The target is 2-amino-thiazoline-4-carboxylic acid hydrolase from Desulfobacteraceae. The site is a mostly helical surface near its N-terminus, where nonpolar side chains are bordered by charged ones.

Target sequence: MKIDLIEQRVIEACALVPVIRAFGEKIGIDAAKALVQKTHEASSHQYGAACAEQLGSNSMADLAQIVRGWANGGALEEEIIELTSRTYAFNVVRCRYAERYHELGLGEFGYCLSCCRDEPFVKGFNKNIRFQRDQTIMEGASHCDFRFTLEPGS

Starting minibinder of 73 residues: SEEEFLIVIGILMGGDPDKVDKKELKKIYNSLNFDKKEVREAIKYLEEKKKDLEPINKKRVNKIIQHLKLILQ

The two are predicted to dock like this:
């Protein structure tokens, strides 16, 4: 049986944060977080591209199917606003990733461990889909405002 | 260094720990000041968590644990 994504993230965080803090003492904590974020952005972009390749398509409907999987195991509570061939919009009103990181004392690292992956994933999946999210629960907001728009080709 | 950090991140994030010389990793870790209580707590959490994992995930977690133990000696 597959491990839920949230559990994978928590396992990774437990391993990674002691290293982030130790390097942060040497190079500055914001610099250490930025390097982690850069690493996750690169791998997430590659993963998005691989998903599109595996499917043989990269439509908004395909993206929505994958993104809904981020909530597997009850990890997210979402309020769907719109889903068409060109627009996908929803809010996350409860984020168990943020709750788990906070419970473990890792909240300050949650963005560089999780949220930062979202935009690069979408860009790897389909470069013509614009990703916009102006706030996250991880950063202290009441909800995450996910907005995807398929732009005309090129 | 920044390069050393990226190497360690890569290992912990799903790289192959056996691709990096253990002596090189130990040298990197020795140049840093770890909160060893935090490292021990992380190991304890992972030891408990792995009991519920399927064999392939358990193998991955065991490799992570061994590298965290290298920090402790």
């Amino acid at each position: 049986m597959k491990i839920d994504l949230i559990e994978q993230r928590v396992i990774e965080a437990c391993a990674l944060v002691p290293v982030i803090r130790a390097f942060g003492e040497k190079i500055g904590i914001d610099a250490a977080k930025a390097l982690v974020q850069k690493t996750h952005e690169a791998s997430s972009h590659q993963y998005g591209a691989a998903c599109a390749e595996q499917l043989g398509s990269n439509s908004m409907a395909d993206l929505a199917q994958i993104v809904r999987g981020w909530a597997n195991g009850g990890a997210l509570e979402e309020e769907i606003i719109e889903l068409t061939s060109r627009t996908y919009a929803f809010n996350v009103v409860r984020c168990r990733y943020a709750e788990r990181y906070h419970e473990l004392g890792l909240g300050e690292f949650g963005y560089c461990l999780s949220c930062c992956r979202d935009e690069p994933f979408v860009k790897g999946f389909n470069k013509n889909i614009r990703f916009q999210r102006d706030q996250t629960i991880m950063e202290g907001a009441s909800h995450c405002d996910f907005r995807f728009t398929l732009e005309p080709g090129s | 260094s920044e390069e050393e950090f990226l190497i360690v991140i890569g290992i912990l994030m799903g790289g192959d720990p056996d691709k990096v010389d253990k002596k090189e990793l130990k040298k990197i870790y020795n140049s840093l000041n770890f909160d060893k209580k935090e490292v021990r707590e992380a190991i304890k959490y992972l030891e408990e968590k792995k009991k519920d994992l399927e064999p392939i995930n358990k193998k991955r977690v065991n490799k992570i644990i061994q590298h965290l133990k290298l920090i402790l000696q």

All structures and binding effects described here are inferred by computation, not observed.

Binder helix 1 initially lies against target Leu16, Val19, Phe23 and Leu35, while helix 3 runs from target Glu7 to Arg21. Each step modifies the parent sequence, meaning the best design so far, and only an improvement replaces it.

## Step 1: I9L+L32N

I9L+L32N leaves predicted binding about unchanged. In helix 1, binder Leu9 keeps target Val36 but cedes Thr39 to binder Met13. In the loop before helix 3, Asn32 loses target Ala22 yet retains Phe23 and Lys26, so much of the packing survives.

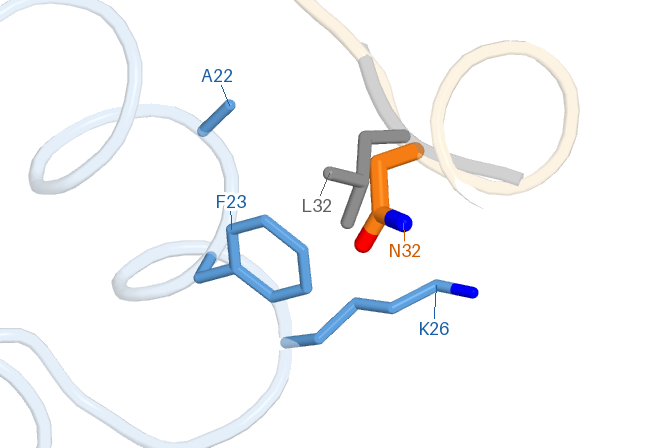
L32N beside target Ala22, Phe23 and Lys26, with the old side chain gray, the new one orange and target residues blue. The close-ups each come from a single predicted structure, whose polar contacts are dashed; the text follows the consensus of the predictions, so the two can differ.

## Step 2: E38Y+L46R

The E38Y+L46R variant is a far poorer predicted binder. In the parent's helix 3, Glu38 forms a salt bridge with target Arg21, and Leu46 rests on target Ile11. The variant cannot be placed reliably, perhaps because it loses that charge pair and brings a charge to a nonpolar patch.

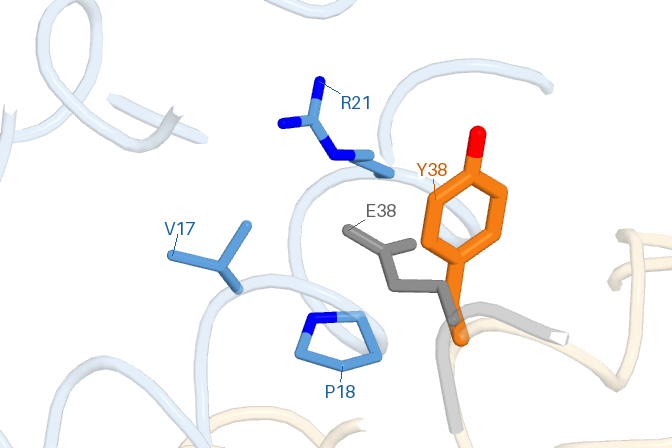
E38Y, overlaid on the parent's pose, with target Val17, Pro18 and Arg21.

## Step 3: M13D+E54F

M13D+E54F gives a comparable predicted binder. In helix 1, Asp13 gives up methionine's contact with target Leu16, gaining a hydrogen bond to His40 and a salt bridge to Arg117, but approaches the like-charged Glu12. Binder loop residue Phe54 settles against target Met1 and Lys2. Gains and costs may cancel.

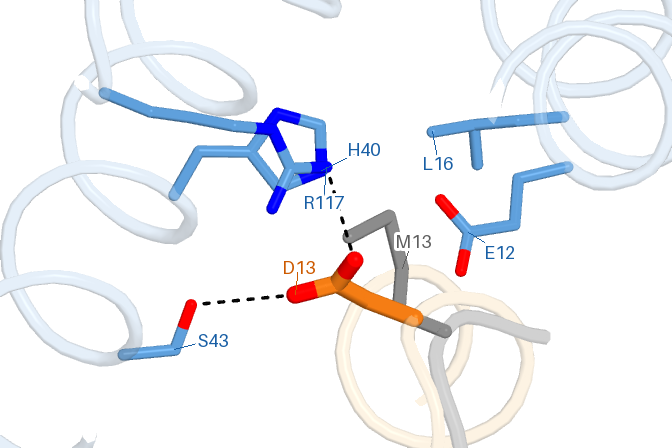
M13D with target Glu12, Leu16, His40, Ser43 and Arg117.

## Step 4: L32F+E38D

With L32F+E38D, the design is a poorer predicted binder. The bulkier binder Phe32 loses target Ala22, and binder Glu4 leaves target Phe23. Binder Asp38 still pairs with target Arg21, so the cost may lie in the ring's fit or the shorter acid's geometry.

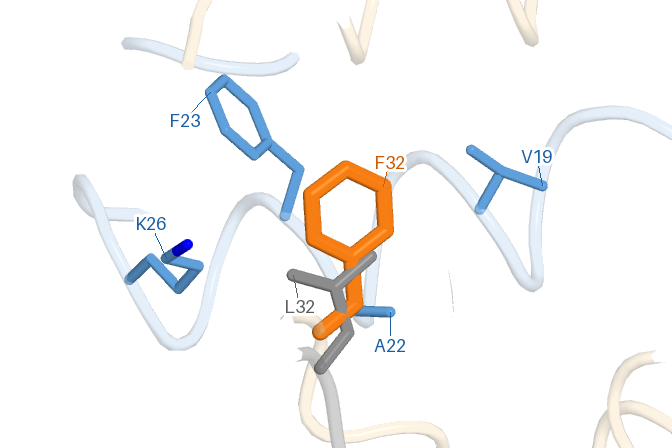
L32F with target Val19, Ala22, Phe23 and Lys26.

## Step 5: E4M+L46W

E4M+L46W produces a much poorer predicted binder. Binder Glu4 and Leu46 contact target Phe23 and Ile11, respectively, in the parent, but the variant has no dependable modelled arrangement. Tryptophan may be too large for this face of helix 3, although its effect is not isolated.

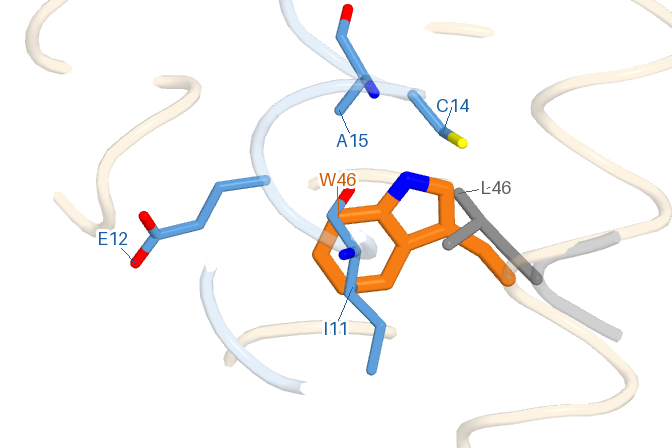
L46W with target Ile11, Glu12, Cys14 and Ala15.

## Step 6: E54D

E54D alone makes a better predicted binder and enters the parent sequence. In the loop after helix 3, Glu54 only grazes target Met1 and Lys2, whereas Asp54 rests against Met1. Since charge is conserved, the shorter side chain may fit the target's N-terminus better.

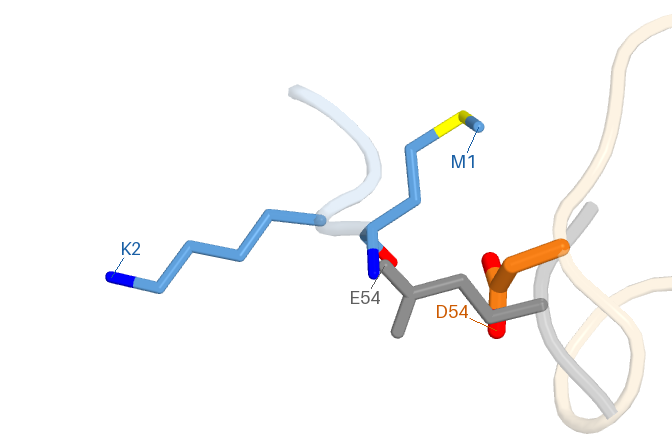
E54D with target Met1 and Lys2.

## Step 7: L32V+L46I

L32V+L46I yields a better predicted binder, and both substitutions are carried forward. Binder Val32 keeps leucine's partners, while Ile46 extends from target Ile11 to Cys14 and Ala15, and binder Ala42 also meets Cys14. Isoleucine's branching may seat helix 3 more snugly, outweighing lost polar contacts with target Glu7 and Glu25, but either substitution could contribute.

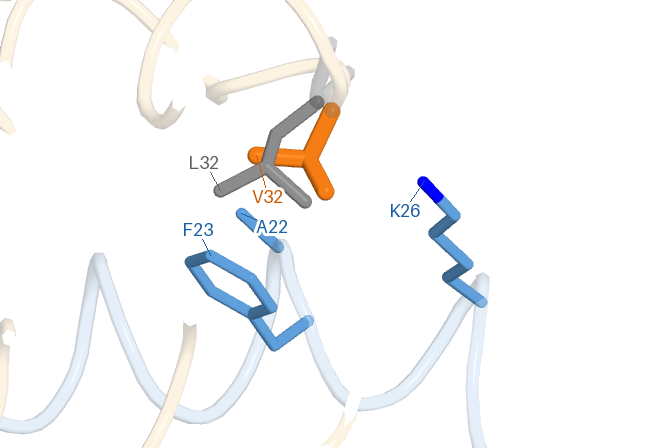
L32V with target Ala22, Phe23 and Lys26.

## Step 8: M13N+I46F

The M13N+I46F design is a far poorer predicted binder. Binder Asn13 trades packing against target Thr39 and His40 for a hydrogen bond to His40. Binder Phe46 keeps isoleucine's partners, but binder Ala42, Tyr45 and Leu68 lose target Cys14, Leu104 and Ala15, respectively, suggesting that the ring props the surfaces apart.

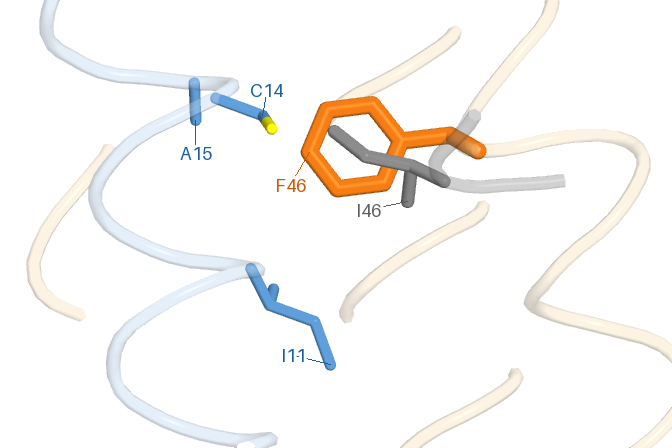
I46F with target Ile11, Cys14 and Ala15.

## Step 9: E2L+L68M

After E2L+L68M, predicted binding is much the same. Leu2 in binder helix 1 touches target Ile27 and Leu35, as glutamate does, and Met68 in helix 4 keeps target Ala15. Added nonpolar character at position 2 brings no evident benefit in this pairing.

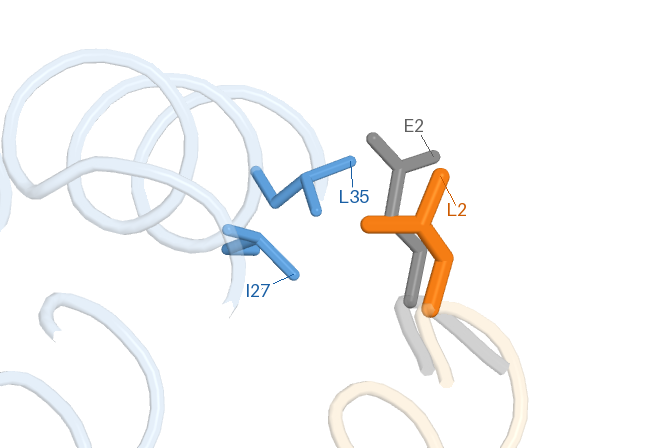
E2L with target Ile27 and Leu35.

## Step 10: L12R+F34L

L12R+F34L results in a poorer predicted binder. In helix 1, Arg12 exchanges target Val19 for Ala15 and carries a charge into nonpolar surroundings. Binder loop residue Leu34 still meets target Pro18, Val19 and Ala22, though with a smaller side chain. Either change could be responsible.

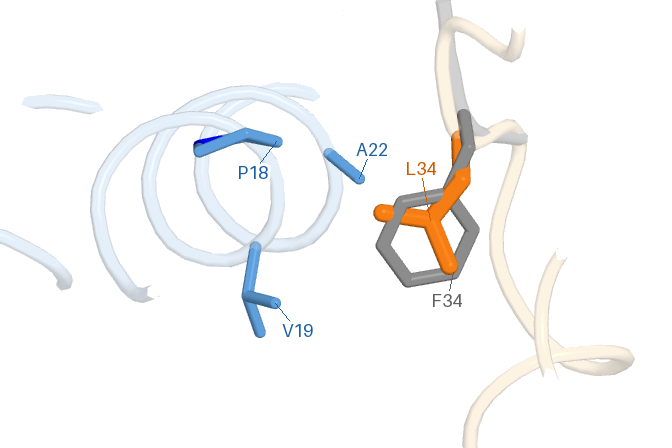
F34L with target Pro18, Val19 and Ala22.

## Step 11: S1F+I9F

The S1F+I9F variant is a better predicted binder and becomes the parent sequence. At the binder's N-terminus, Phe1 lies against target Phe23 and Lys26, where serine makes little contact. Binder Phe9 adds target Thr39 and His40 to Leu16 and Val36. Both rings plausibly bury more surface, but their shares are unresolved.

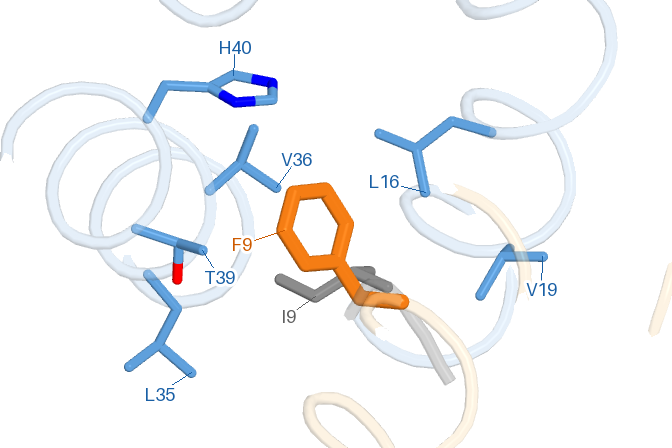
I9F with target Leu16, Val19, Leu35, Val36, Thr39 and His40.

## Step 12: F5L+V32E

F5L+V32E makes a far poorer predicted binder. Phe5 in helix 1 fills a pocket of target Val19, Ile20, Phe23, Ala32, Leu35 and Val36, and leucine no longer reaches Val19, Ile20 or Val36. Binder Glu32 loses target Ala22 and Lys26. An underfilled pocket and a charge beside target Phe23 are both plausible costs.

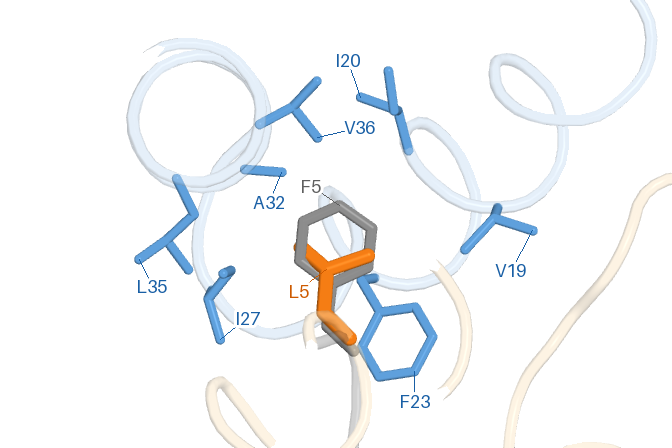
F5L with target Val19, Ile20, Phe23, Ile27, Ala32, Leu35 and Val36.

## Step 13: E2Y+I46T

With E2Y+I46T, the result is a poorer predicted binder. Binder Tyr2 retains target Ile27 and Leu35, whereas Thr46 loses target Cys14 and Ala15 and only brushes Ile11. Threonine branches like isoleucine but is smaller and polar, which probably suits this patch less well.

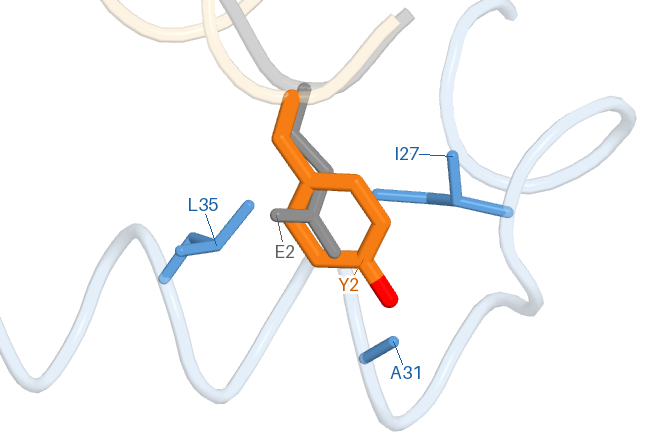
E2Y with target Ile27, Ala31 and Leu35.

## Step 14: N33D+Y45F

N33D+Y45F is neither a clearly better nor a poorer predicted binder. Binder loop residue 33 loses its hydrogen bond to target Glu25. In helix 3, Phe45 loses tyrosine's bond to target Arg100 but keeps Val10, Cys14 and Leu104. A restored salt bridge between binder Lys49 and target Glu7 may compensate.

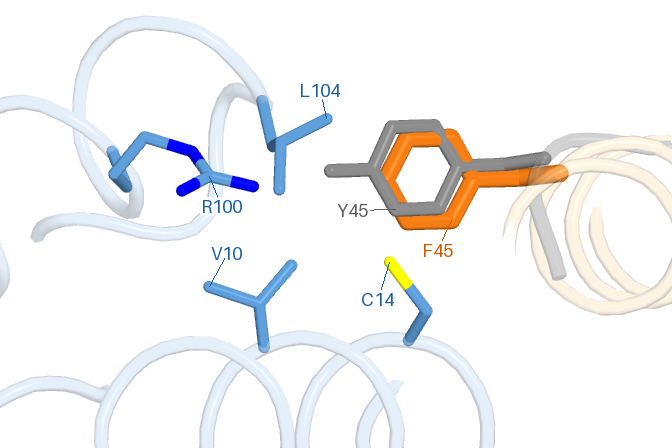
Y45F with target Val10, Cys14, Arg100 and Leu104.

## Step 15: S31P+Y45F

S31P+Y45F also gives a similar predicted binder. In helix 2, Pro31 makes a backbone hydrogen bond to target Lys26, which serine scarcely contacts, although some nearby packing is lost. Binder Phe45 again preserves the ring contacts as Lys49 pairs with target Glu7, suggesting that the hydroxyl is dispensable.

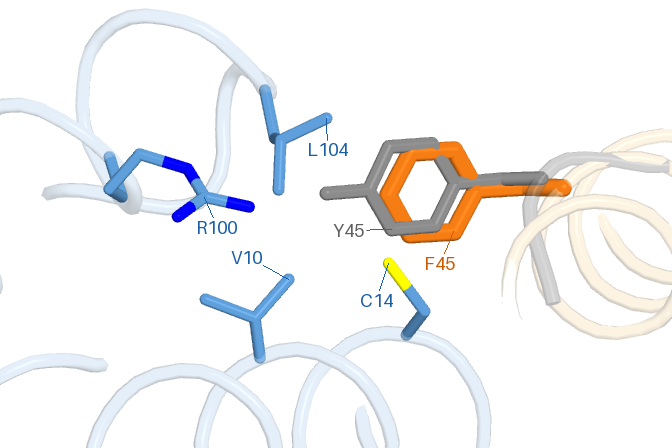
Y45F in this variant, with target Val10, Cys14, Arg100 and Leu104.

## Step 16: I46V+N57V

I46V+N57V leads to a poorer predicted binder. In helix 4, Val57 keeps asparagine's contact with target Ile3. Binder Val46, one carbon smaller than isoleucine, holds target Ile11 but loses Cys14 and Ala15, making insufficient reach the likelier explanation.

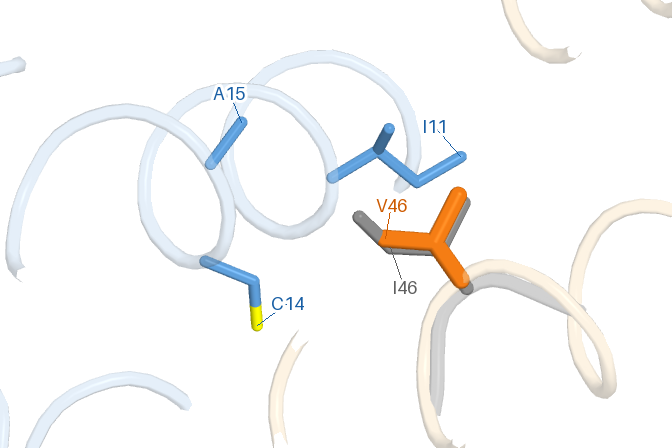
I46V with target Ile11, Cys14 and Ala15.

## Step 17: E38K+L68V

The E38K+L68V variant is a much poorer predicted binder. Binder Val68 still touches target Ala15, but Lys38 loses target Pro18 and the Arg21 salt bridge without finding a stable partner. Reversing the charge opposite that arginine is the probable main cost.

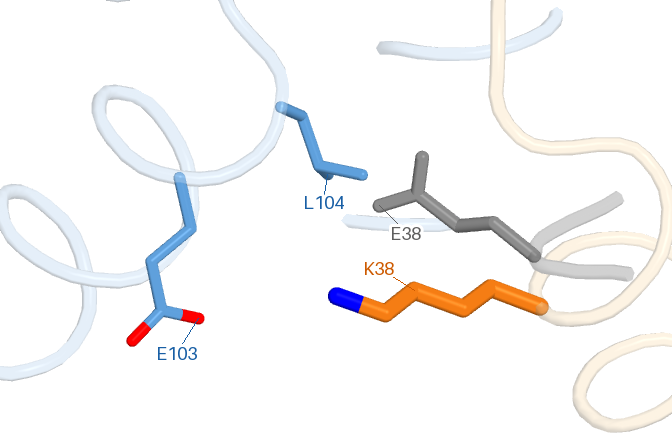
E38K, with the parent binder overlaid on the new pose, and target Glu103 and Leu104.

## Step 18: V8M+F9V

V8M+F9V has little effect on predicted binding. In helix 1, Met8 keeps target Val19 and Phe23, while Val9 retains target Leu16 but loses Val36, Thr39 and His40. The contacts do not explain why this loss is tolerated.

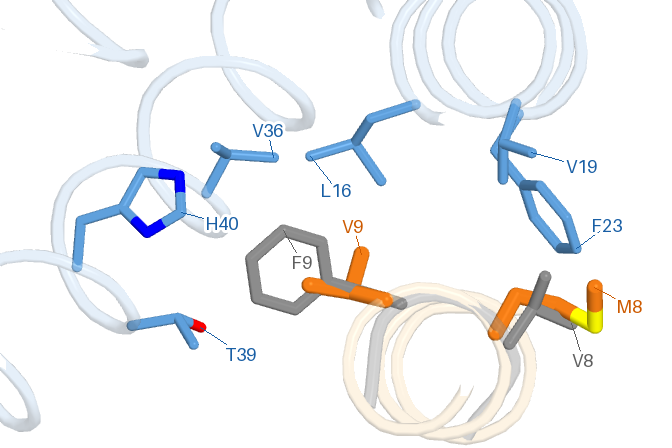
V8M+F9V with target Leu16, Val19, Phe23, Val36, Thr39 and His40.

## The resulting design

The best design comes from step 11 and carries S1F+I9F+L32V+L46I+E54D. It is a far better predicted binder than the starting design, with a confidently modelled interface.

Final sequence: FEEEFLIVFGILMGGDPDKVDKKELKKIYNSVNFDKKEVREAIKYIEEKKKDLDPINKKRVNKIIQHLKLILQ

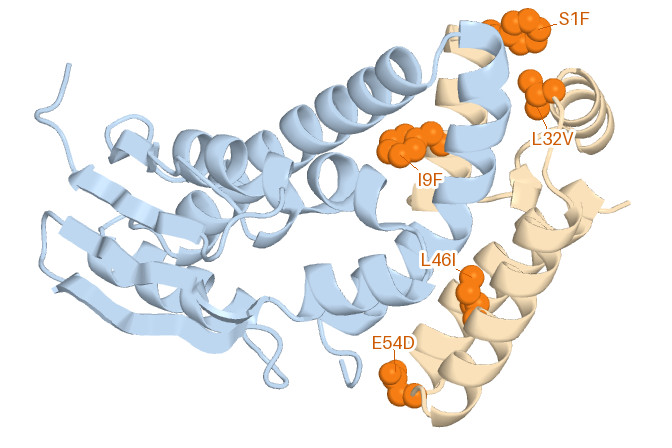
The final complex, with the target pale blue, the binder pale orange and side chains that differ from the start as orange spheres.

The predictions favor a binder that covers the target's nonpolar surface with closely sized side chains, although most evidence comes from paired substitutions. On helix 1, this means an aromatic Phe5 in the pocket around target Ile20 and Phe23, and a nonpolar Leu12 over target Leu16 and Val19. In the binder loop facing target Ala22, the preferred combination is a compact Val32 and an aromatic Phe34. Helix 3 fares best with Ile46 against target Ile11, Cys14 and Ala15, and with Glu38 opposite target Arg21. The short acid at binder position 54 is the only individually isolated gain. Binder Phe1 and Phe9 help together, though a ring at position 9 appears optional.

Changes to avoid in the binder, judging from the poorer predictions, are larger, smaller or polar residues at position 46, replacement of Glu38, a smaller side chain at 5 or 34, a charge at 12, and a ring or acid at 32. Binder positions 2 and 33 and the Tyr45 hydroxyl appear more forgiving.